Designing a minibinder against PHLOEM PROTEIN 2-LIKE A1-like

A loop tryptophan is the most distinctive residue of this site on PHLOEM PROTEIN 2-LIKE A1-like, a protein from malvids. It shares the surface with a proline, a tyrosine, a leucine and several polar residues. The binder has 88 residues and faces the site with its second and third helices.

Target sequence: MKFKGEAATTNVTSEVFLEHKRKKTWIDKKSGGHCFMLYPRSLYITWNSHPYWTWNCFKETSDDNIEVAKLLAVCWLDVRGKFKISDLSPGIVYELVYDVKLTKGASGWELPVTLRLSLPSGEVRDRQVSLLEKTRGKWIELNVGNSLTQSGETREVCFDIYQHEGHWKTGLIIRGAILRPKDHSTP

Starting binder sequence: MLREILRLLRGEFTRDVAAEALDMVDDVLEDIFQNGAGDLTEDEIDMLDDVQILLAKAVIAFDAGDRAAAERHRRRALRIMERILRRR

Structure prediction before any mutation:
């Protein structure tokens, strides 16, 4: 799967779809910075097929063929995103978030998940976030962390959500990961 | 398609039947997201989400050789499907 070359379409929306709609990009009106949405097929999801996960098409825009990932049952929850920093706007503090939903019957979230940001420098930042009290049935954003984009950096930032303890987890839906300027405006 | 899922749950329940039922529930839920719920209530959609998870657990239980667990998940899924279909 290639990020470039397939996405030179500018349409009446300010959004451009890449890599057979596995990614979306737009310009933040406030900062002028490039934003990216990585849909779940662009993510690295451990055990990413039946019966552990299922893939559904949800209507995210005017296009009804964009898949989301729904966790049916795993013990080893591990989702990783990667993004080349040179594709981001340089010199901007970016926030990296997972856009997720918990079904009303979601279970196994008594222990927190880890949100891990890994920088090219080798710096790793972990945050423990409880999903137990998050509102069910609504899309929520889980902030993994912020990163200043340095000019000339060609390596990737990694951003993970994981919980590796041996209990079963169910009912997490991932719409994708968003990379956007921290002081973004609504599109 | 809901009645076909019910028929699968009522019959001989093997790993392949559980996987087929799971595929069918996936299709129902995708159709709801794309085309709307029809006459299903929000509670009934939540019940279908529960059936989906129970069927996934049944497949996992079969793969682990735990036939008793698979049967427990089948029974719970069956009761839920019967409740959804009783109104219809």
């Amino acid at each position: 799967m290639k990020f470039k070359g397939e996405a030179a379409t500018t349409n009446v929306t300010s959004e451009v779809f890449l890599e057979h709609k596995r990614k979306k990009t737009w310009i933040d009106k406030k900062s002028g910075g490039h934003c990216f949405m990585l849909y779940p097929r662009s993510l690295y999801i451990t055990w990413n097929s039946h019966p552990y996960w299922t893939w559904n098409c949800f209507k995210e825009t005017s296009d009804d063929n964009i898949e989301v990932a729904k966790l049916l049952a795993v013990c080893w929850l591990d989702v990783r995103g990667k993004f080349k920093i040179s594709d981001l706007s340089p010199g901007i503090v970016y926030e990296l978030v997972y856009d997720v939903k918990l079904t009303k019957g979601a279970s196994g979230w008594e222990l927190p998940v880890t949100l891990r940001l890994s920088l090219p420098s080798g710096e790793v930042r972990d945050r423990q976030v409880s999903l137990l009290e998050k509102t069910r049935g609504k899309w929520i954003e889980l902030n993994v962390g912020n990163s200043l984009t340095q000019s000339g950096e060609t390596r990737e930032v990694c951003f993970d959500i994981y919980q590796h303890e041996g209990h079963w987890k169910t009912g997490l839906i991932i719409r994708g990961a968003i990379l956007r300027p921290k002081d973004h405006s609504t599109p | 398609m809901l009645r076909e899922i019910l028929r699968l749950l009522r019959g001989e329940f093997t790993r392949d039947v559980a996987a087929e039922a799971l595929d069918m529930v996936d299709d129902v839920l995708e159709d709801i997201f794309q085309n709307g719920a029809g006459d299903l209530t929000e509670d009934e959609i939540d019940m279908l989400d529960d059936v989906q998870i129970l069927l996934a657990k049944a497949v996992i239980a079969f793969d682990a050789g735990d036939r008793a667990a698979a049967e427990r998940h089948r029974r719970r899924a069956l009761r839920i499907m019967e409740r959804i279909l009783r109104r219809r």

All structures and outcomes here are computed, and none has been measured. Each variant mutates the binder and is compared with the best design so far.

With A56F, binding is expected to decrease relative to the starting design. Binder Ala56, in helix 3, rests against target Pro51 and Leu72, and with phenylalanine there the binder cannot be placed reliably. The patch is hydrophobic, but it probably lacks room for a ring. Alanine stays.

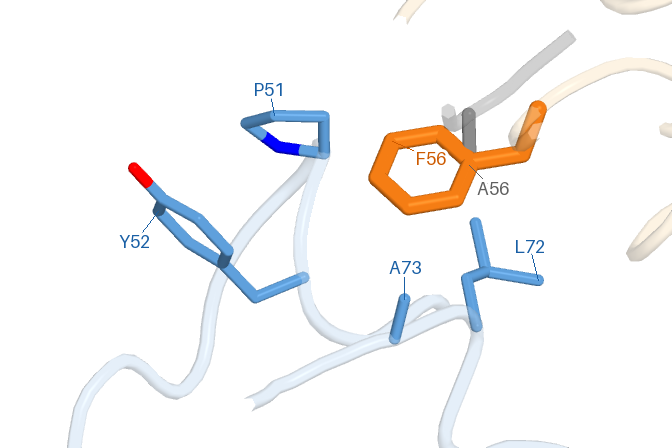
A56F near target Pro51, Tyr52, Leu72 and Ala73, with the old side chain gray, the new one orange and target residues blue. These views use one predicted model apiece and draw its polar contacts as dashes; only those that persist from model to model count as bonds in the text.

D46L makes predicted binding weaker. Binder Asp46, also in helix 3, lies against target Lys104 and forms a salt bridge with it. Leucine could touch the lysine's carbon chain but cannot pair with its charge, which may be why no dependable complex emerges.

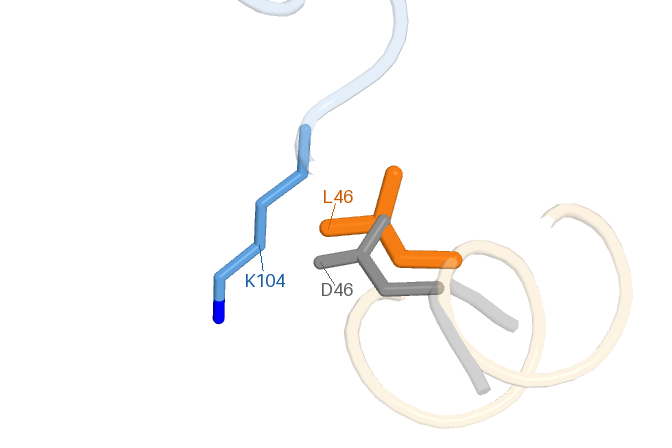
D46L beside target Lys104.

For binding to the target, L22T/D26E is predicted to be harmful. In helix 2, Leu22 covers target His50, Pro51 and Leu72, while Asp26 hydrogen bonds to target His50 and Thr54. Threonine offers less hydrophobic surface, and glutamate pushes the carboxylate farther out. The variant's placement is uncertain, and either mutation could be responsible.

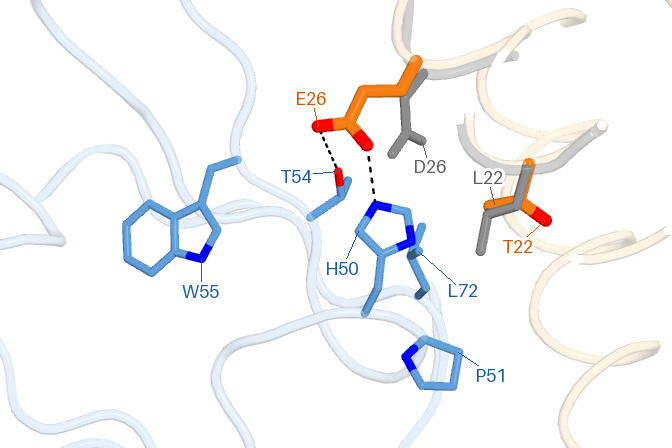
L22T/D26E with target His50, Pro51, Thr54, Trp55 and Leu72.

D46S may, by prediction, render the binder less potent. Serine keeps the position polar, but it is shorter than aspartate and has no charge to offer target Lys104. No clear binding arrangement is found, suggesting that polarity alone is not enough.

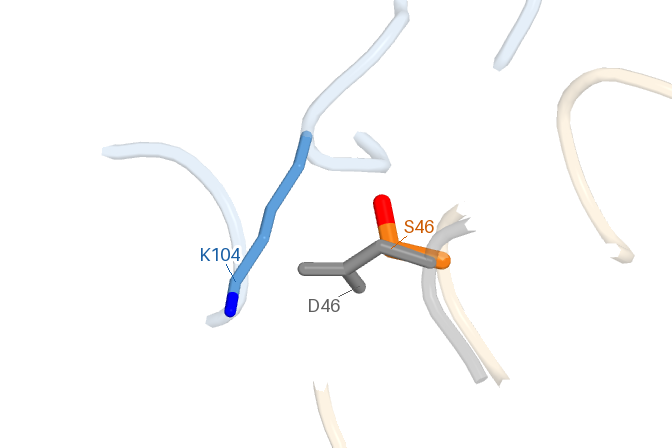
D46S beside target Lys104.

The calculation estimates that D46R diminishes binding. Arginine brings a positive charge to a position facing target Lys104, and the complex is again poorly defined. Hydrophobic, small polar and positive replacements all fare worse, so the negative charge is plausibly what matters in the starting design.

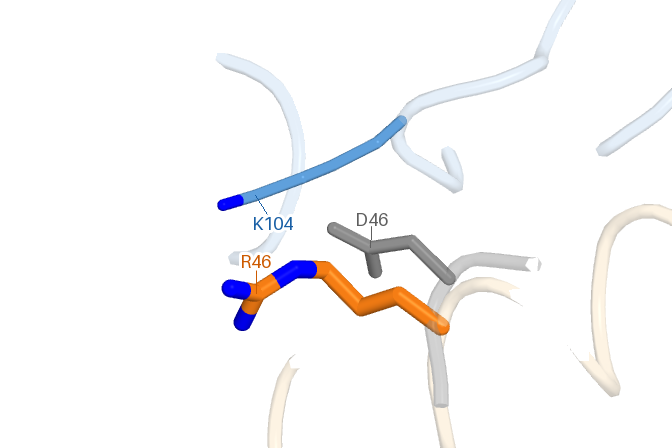
D46R beside target Lys104.

With I60V, binding is expected to decrease. Binder Ile60, in helix 3, nestles against target Pro51, Tyr52 and Trp168, the loop tryptophan. Valine is also branched and hydrophobic but has one carbon fewer, so it may fill the space between these rings less well. This variant gives no trustworthy structure to check that against.

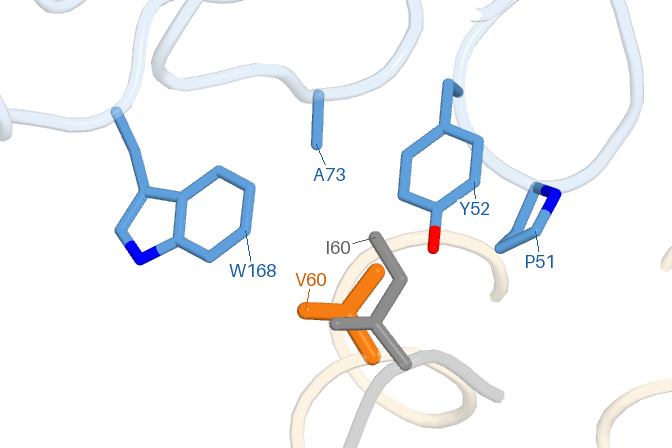
I60V among target Pro51, Tyr52, Ala73 and Trp168.

Q34L/D50H makes modelled binding weaker. Gln34 in helix 2 only grazes target Cys57, and Asp50 in helix 3 only grazes target Gly105. The variant gives up an amide and a negative charge, and has no settled position on the target. Such faint contacts do not explain the loss, and the two mutations cannot be separated.

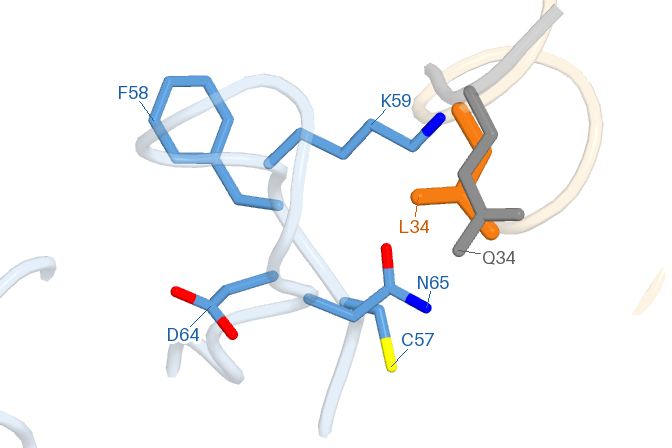
Q34L with target Cys57, Phe58, Lys59, Asp64 and Asn65.

A56I is predicted to be harmful to binding. It puts a branched side chain where alanine's methyl meets target Pro51 and Leu72, and the binder no longer docks convincingly. Taken with phenylalanine, this suggests that helix 3 sits too close to the target here for extra bulk. The starting design remains the best so far.

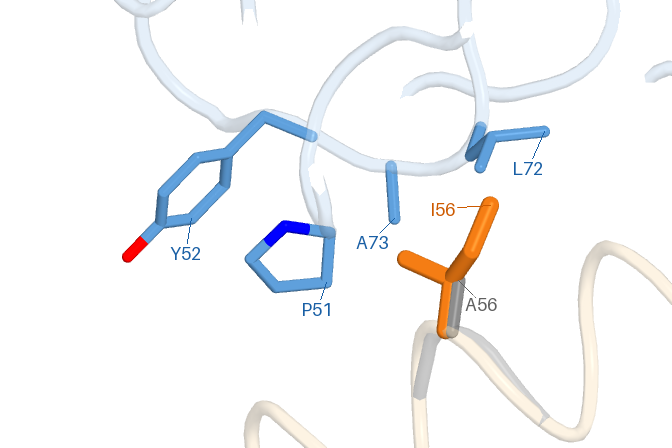
A56I laid onto the earlier design's pose, with target Pro51, Tyr52, Leu72 and Ala73.

I53T may render the binder far more potent, according to the prediction. In helix 3, both isoleucine and threonine lie against target Thr170, while nearby binder Gln52 stops packing against target Lys70. Threonine keeps the branched shape but is smaller and carries a hydroxyl, which may suit a polar neighbour better. The contacts alone do not account for so large a gain. I53T is carried forward.

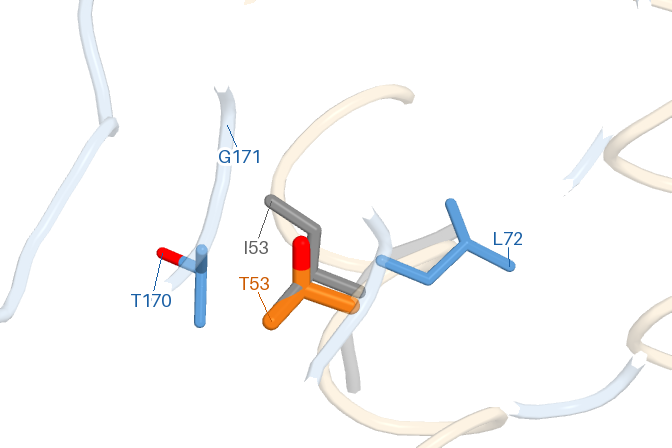
I53T with target Leu72, Thr170 and Gly171.

The calculation estimates that D49E greatly diminishes binding relative to the I53T design. Asp49 in helix 3 forms a salt bridge with target Lys70, and glutamate forms it too, so a lost charge pair is not the explanation. Perhaps the longer, more flexible side chain makes the bridge with poorer geometry. Aspartate stays.

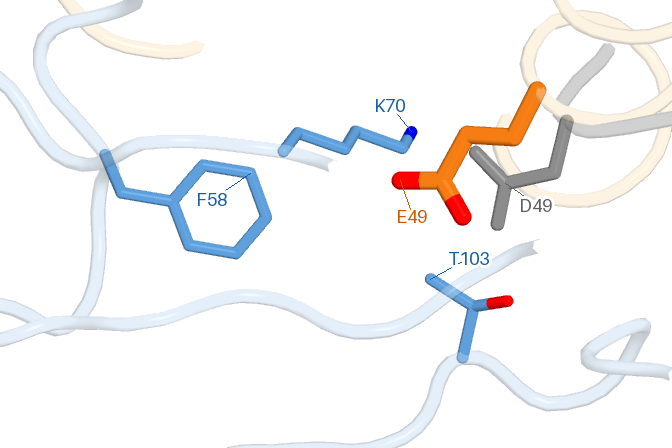
D49E with target Phe58, Lys70 and Thr103.

With D50A/H73L, binding is expected to increase relative to the best design so far. Binder position 50 loses its faint touch on target Gly105, and binder position 73, in helix 4, has no lasting target contact before or after. The benefit may be indirect, since alanine and leucine both favor helices, but neither mutation can be credited alone. Both are kept alongside I53T.

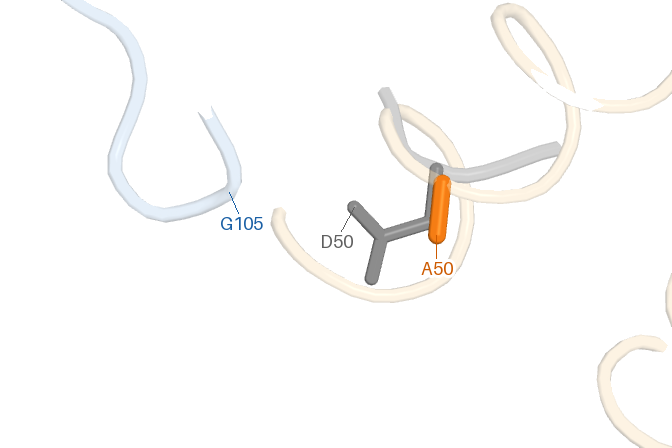
D50A near target Gly105.

D46Y/A56W makes predicted binding much weaker. In the best design so far, Asp46 leans on target Lys104, and Ala56 on target Pro51 and Leu72. With large aromatics at both positions, no reliable complex is obtained. That agrees with the earlier losses at each position, although their shares of this one are unknown.

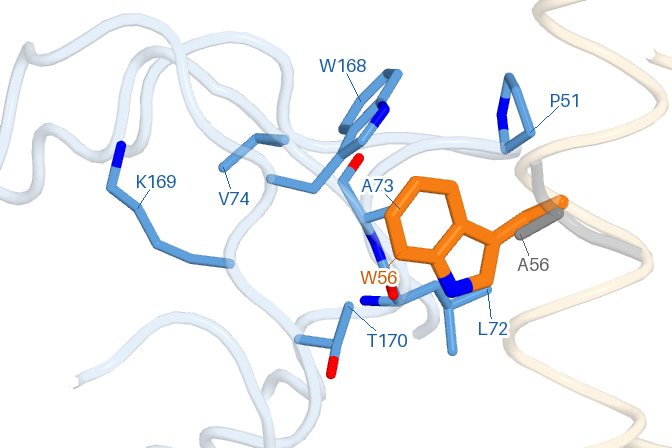
A56W laid onto the earlier design's pose, with target residues including Pro51, Leu72, Trp168 and Thr170.

I60V, now made in the design carrying D50A/I53T/H73L, is predicted to be very harmful. Valine still reaches target Pro51, Tyr52 and Trp168, just as isoleucine does. With the partners unchanged, the likely difference is how snugly the side chain fits against them. Valine has lost in both backgrounds, and Ile60 stays.

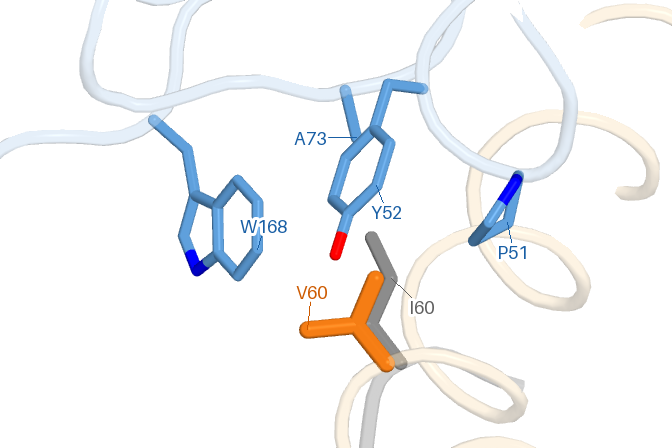
I60V with target Pro51, Tyr52, Ala73 and Trp168.

R3E/A68E is expected to leave the binder about equally potent. Position 3 in helix 1 and position 68 in helix 4 make no persistent contact with the target, with either the old or the new residues. Added negative charge away from the interface seems to matter little here, and the pair is not kept.

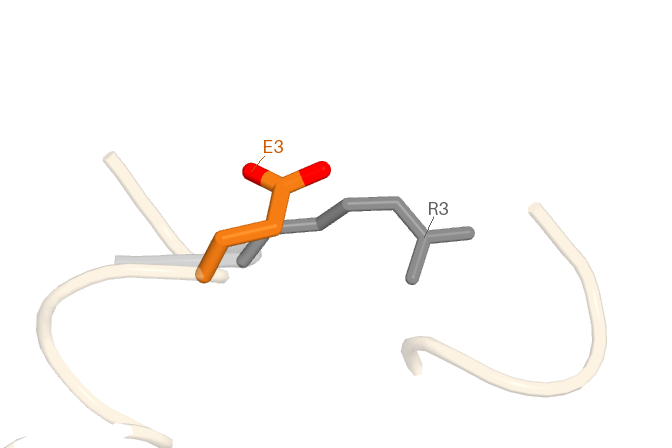
R3E, with no target residue close enough to be drawn.

The calculation estimates that L40I leaves binding about the same. This binder loop position does not engage the target as leucine or as isoleucine. Binder Asp49 stops packing against target Thr103, apparently at little cost. Leucine is retained.

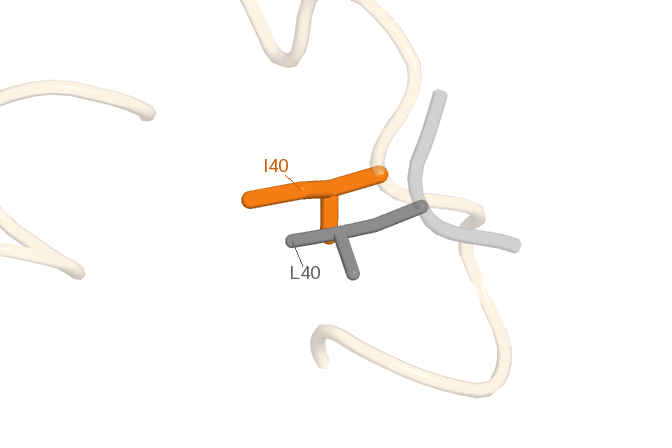
L40I, with no target residue near enough to show.

With K57N, binding is expected to fall sharply. Binder Lys57, in helix 3, lies against target Ala73 and Trp168, whereas asparagine only brushes Ala73 and misses the tryptophan. Lysine's long carbon chain can serve as a hydrophobic surface against an aromatic ring, and a short amide probably cannot replace it. Lys57 stays.

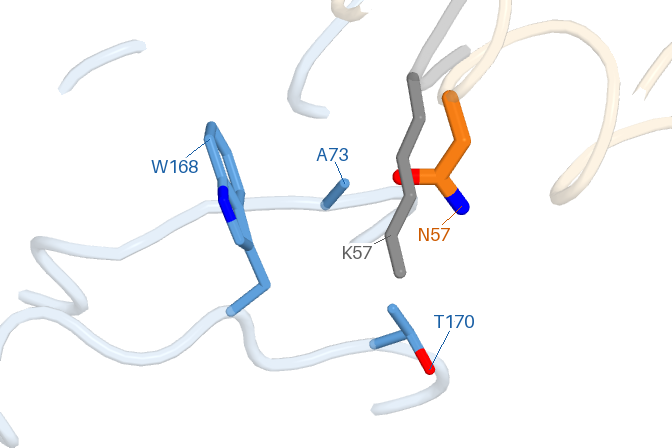
K57N with target Ala73, Trp168 and Thr170.

The best design overall carries D50A/I53T/H73L. It is predicted to bind far better than the start, and its interface is modelled with confidence.

Final binder sequence: MLREILRLLRGEFTRDVAAEALDMVDDVLEDIFQNGAGDLTEDEIDMLDAVQTLLAKAVIAFDAGDRAAAERLRRRALRIMERILRRR

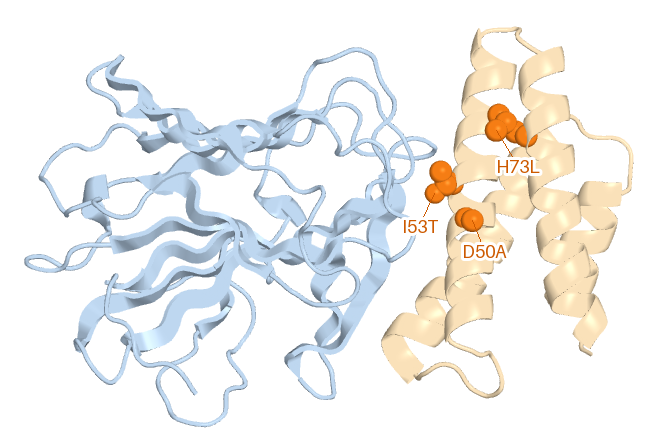
The whole final complex, with the target pale blue, the binder pale orange and side chains that differ from the start as orange spheres.

For this target, the predictions favor a closely fitted helix 3 over the hydrophobic loop residues. That means a small alanine at binder position 56 against target Pro51 and Leu72, isoleucine at 60 against Pro51, Tyr52 and Trp168, and the long lysine at 57 against Ala73 and Trp168. At binder position 53, facing target Thr170, they strongly prefer threonine to isoleucine. Toward the target's lysines they favor aspartates, with Asp46 against Lys104, and Asp49 bridging to Lys70 and hydrogen bonding to Thr103.

The rest of the modelled interface has not been probed one residue at a time. Binder Leu22 and Val59 add hydrophobic cover on target Pro51, and binder Phe33 meets target Phe58. Hydrogen bonds run from the binder's Asp23, Asp26, Glu30, Gln34 and Gln52 to the target's His50, Thr54, Asn56, Cys57 backbone and Lys70. Outside the direct contacts, binder Ala50 and Leu73 are favored as a pair.

The predictions argue against adding bulk at binder position 56, shortening 57 or 60, lengthening 49, or replacing the aspartate at 46. Even conservative swaps at 49 and 60 carry a large predicted cost while keeping the same partners, so side-chain length deserves as much attention here as chemical class.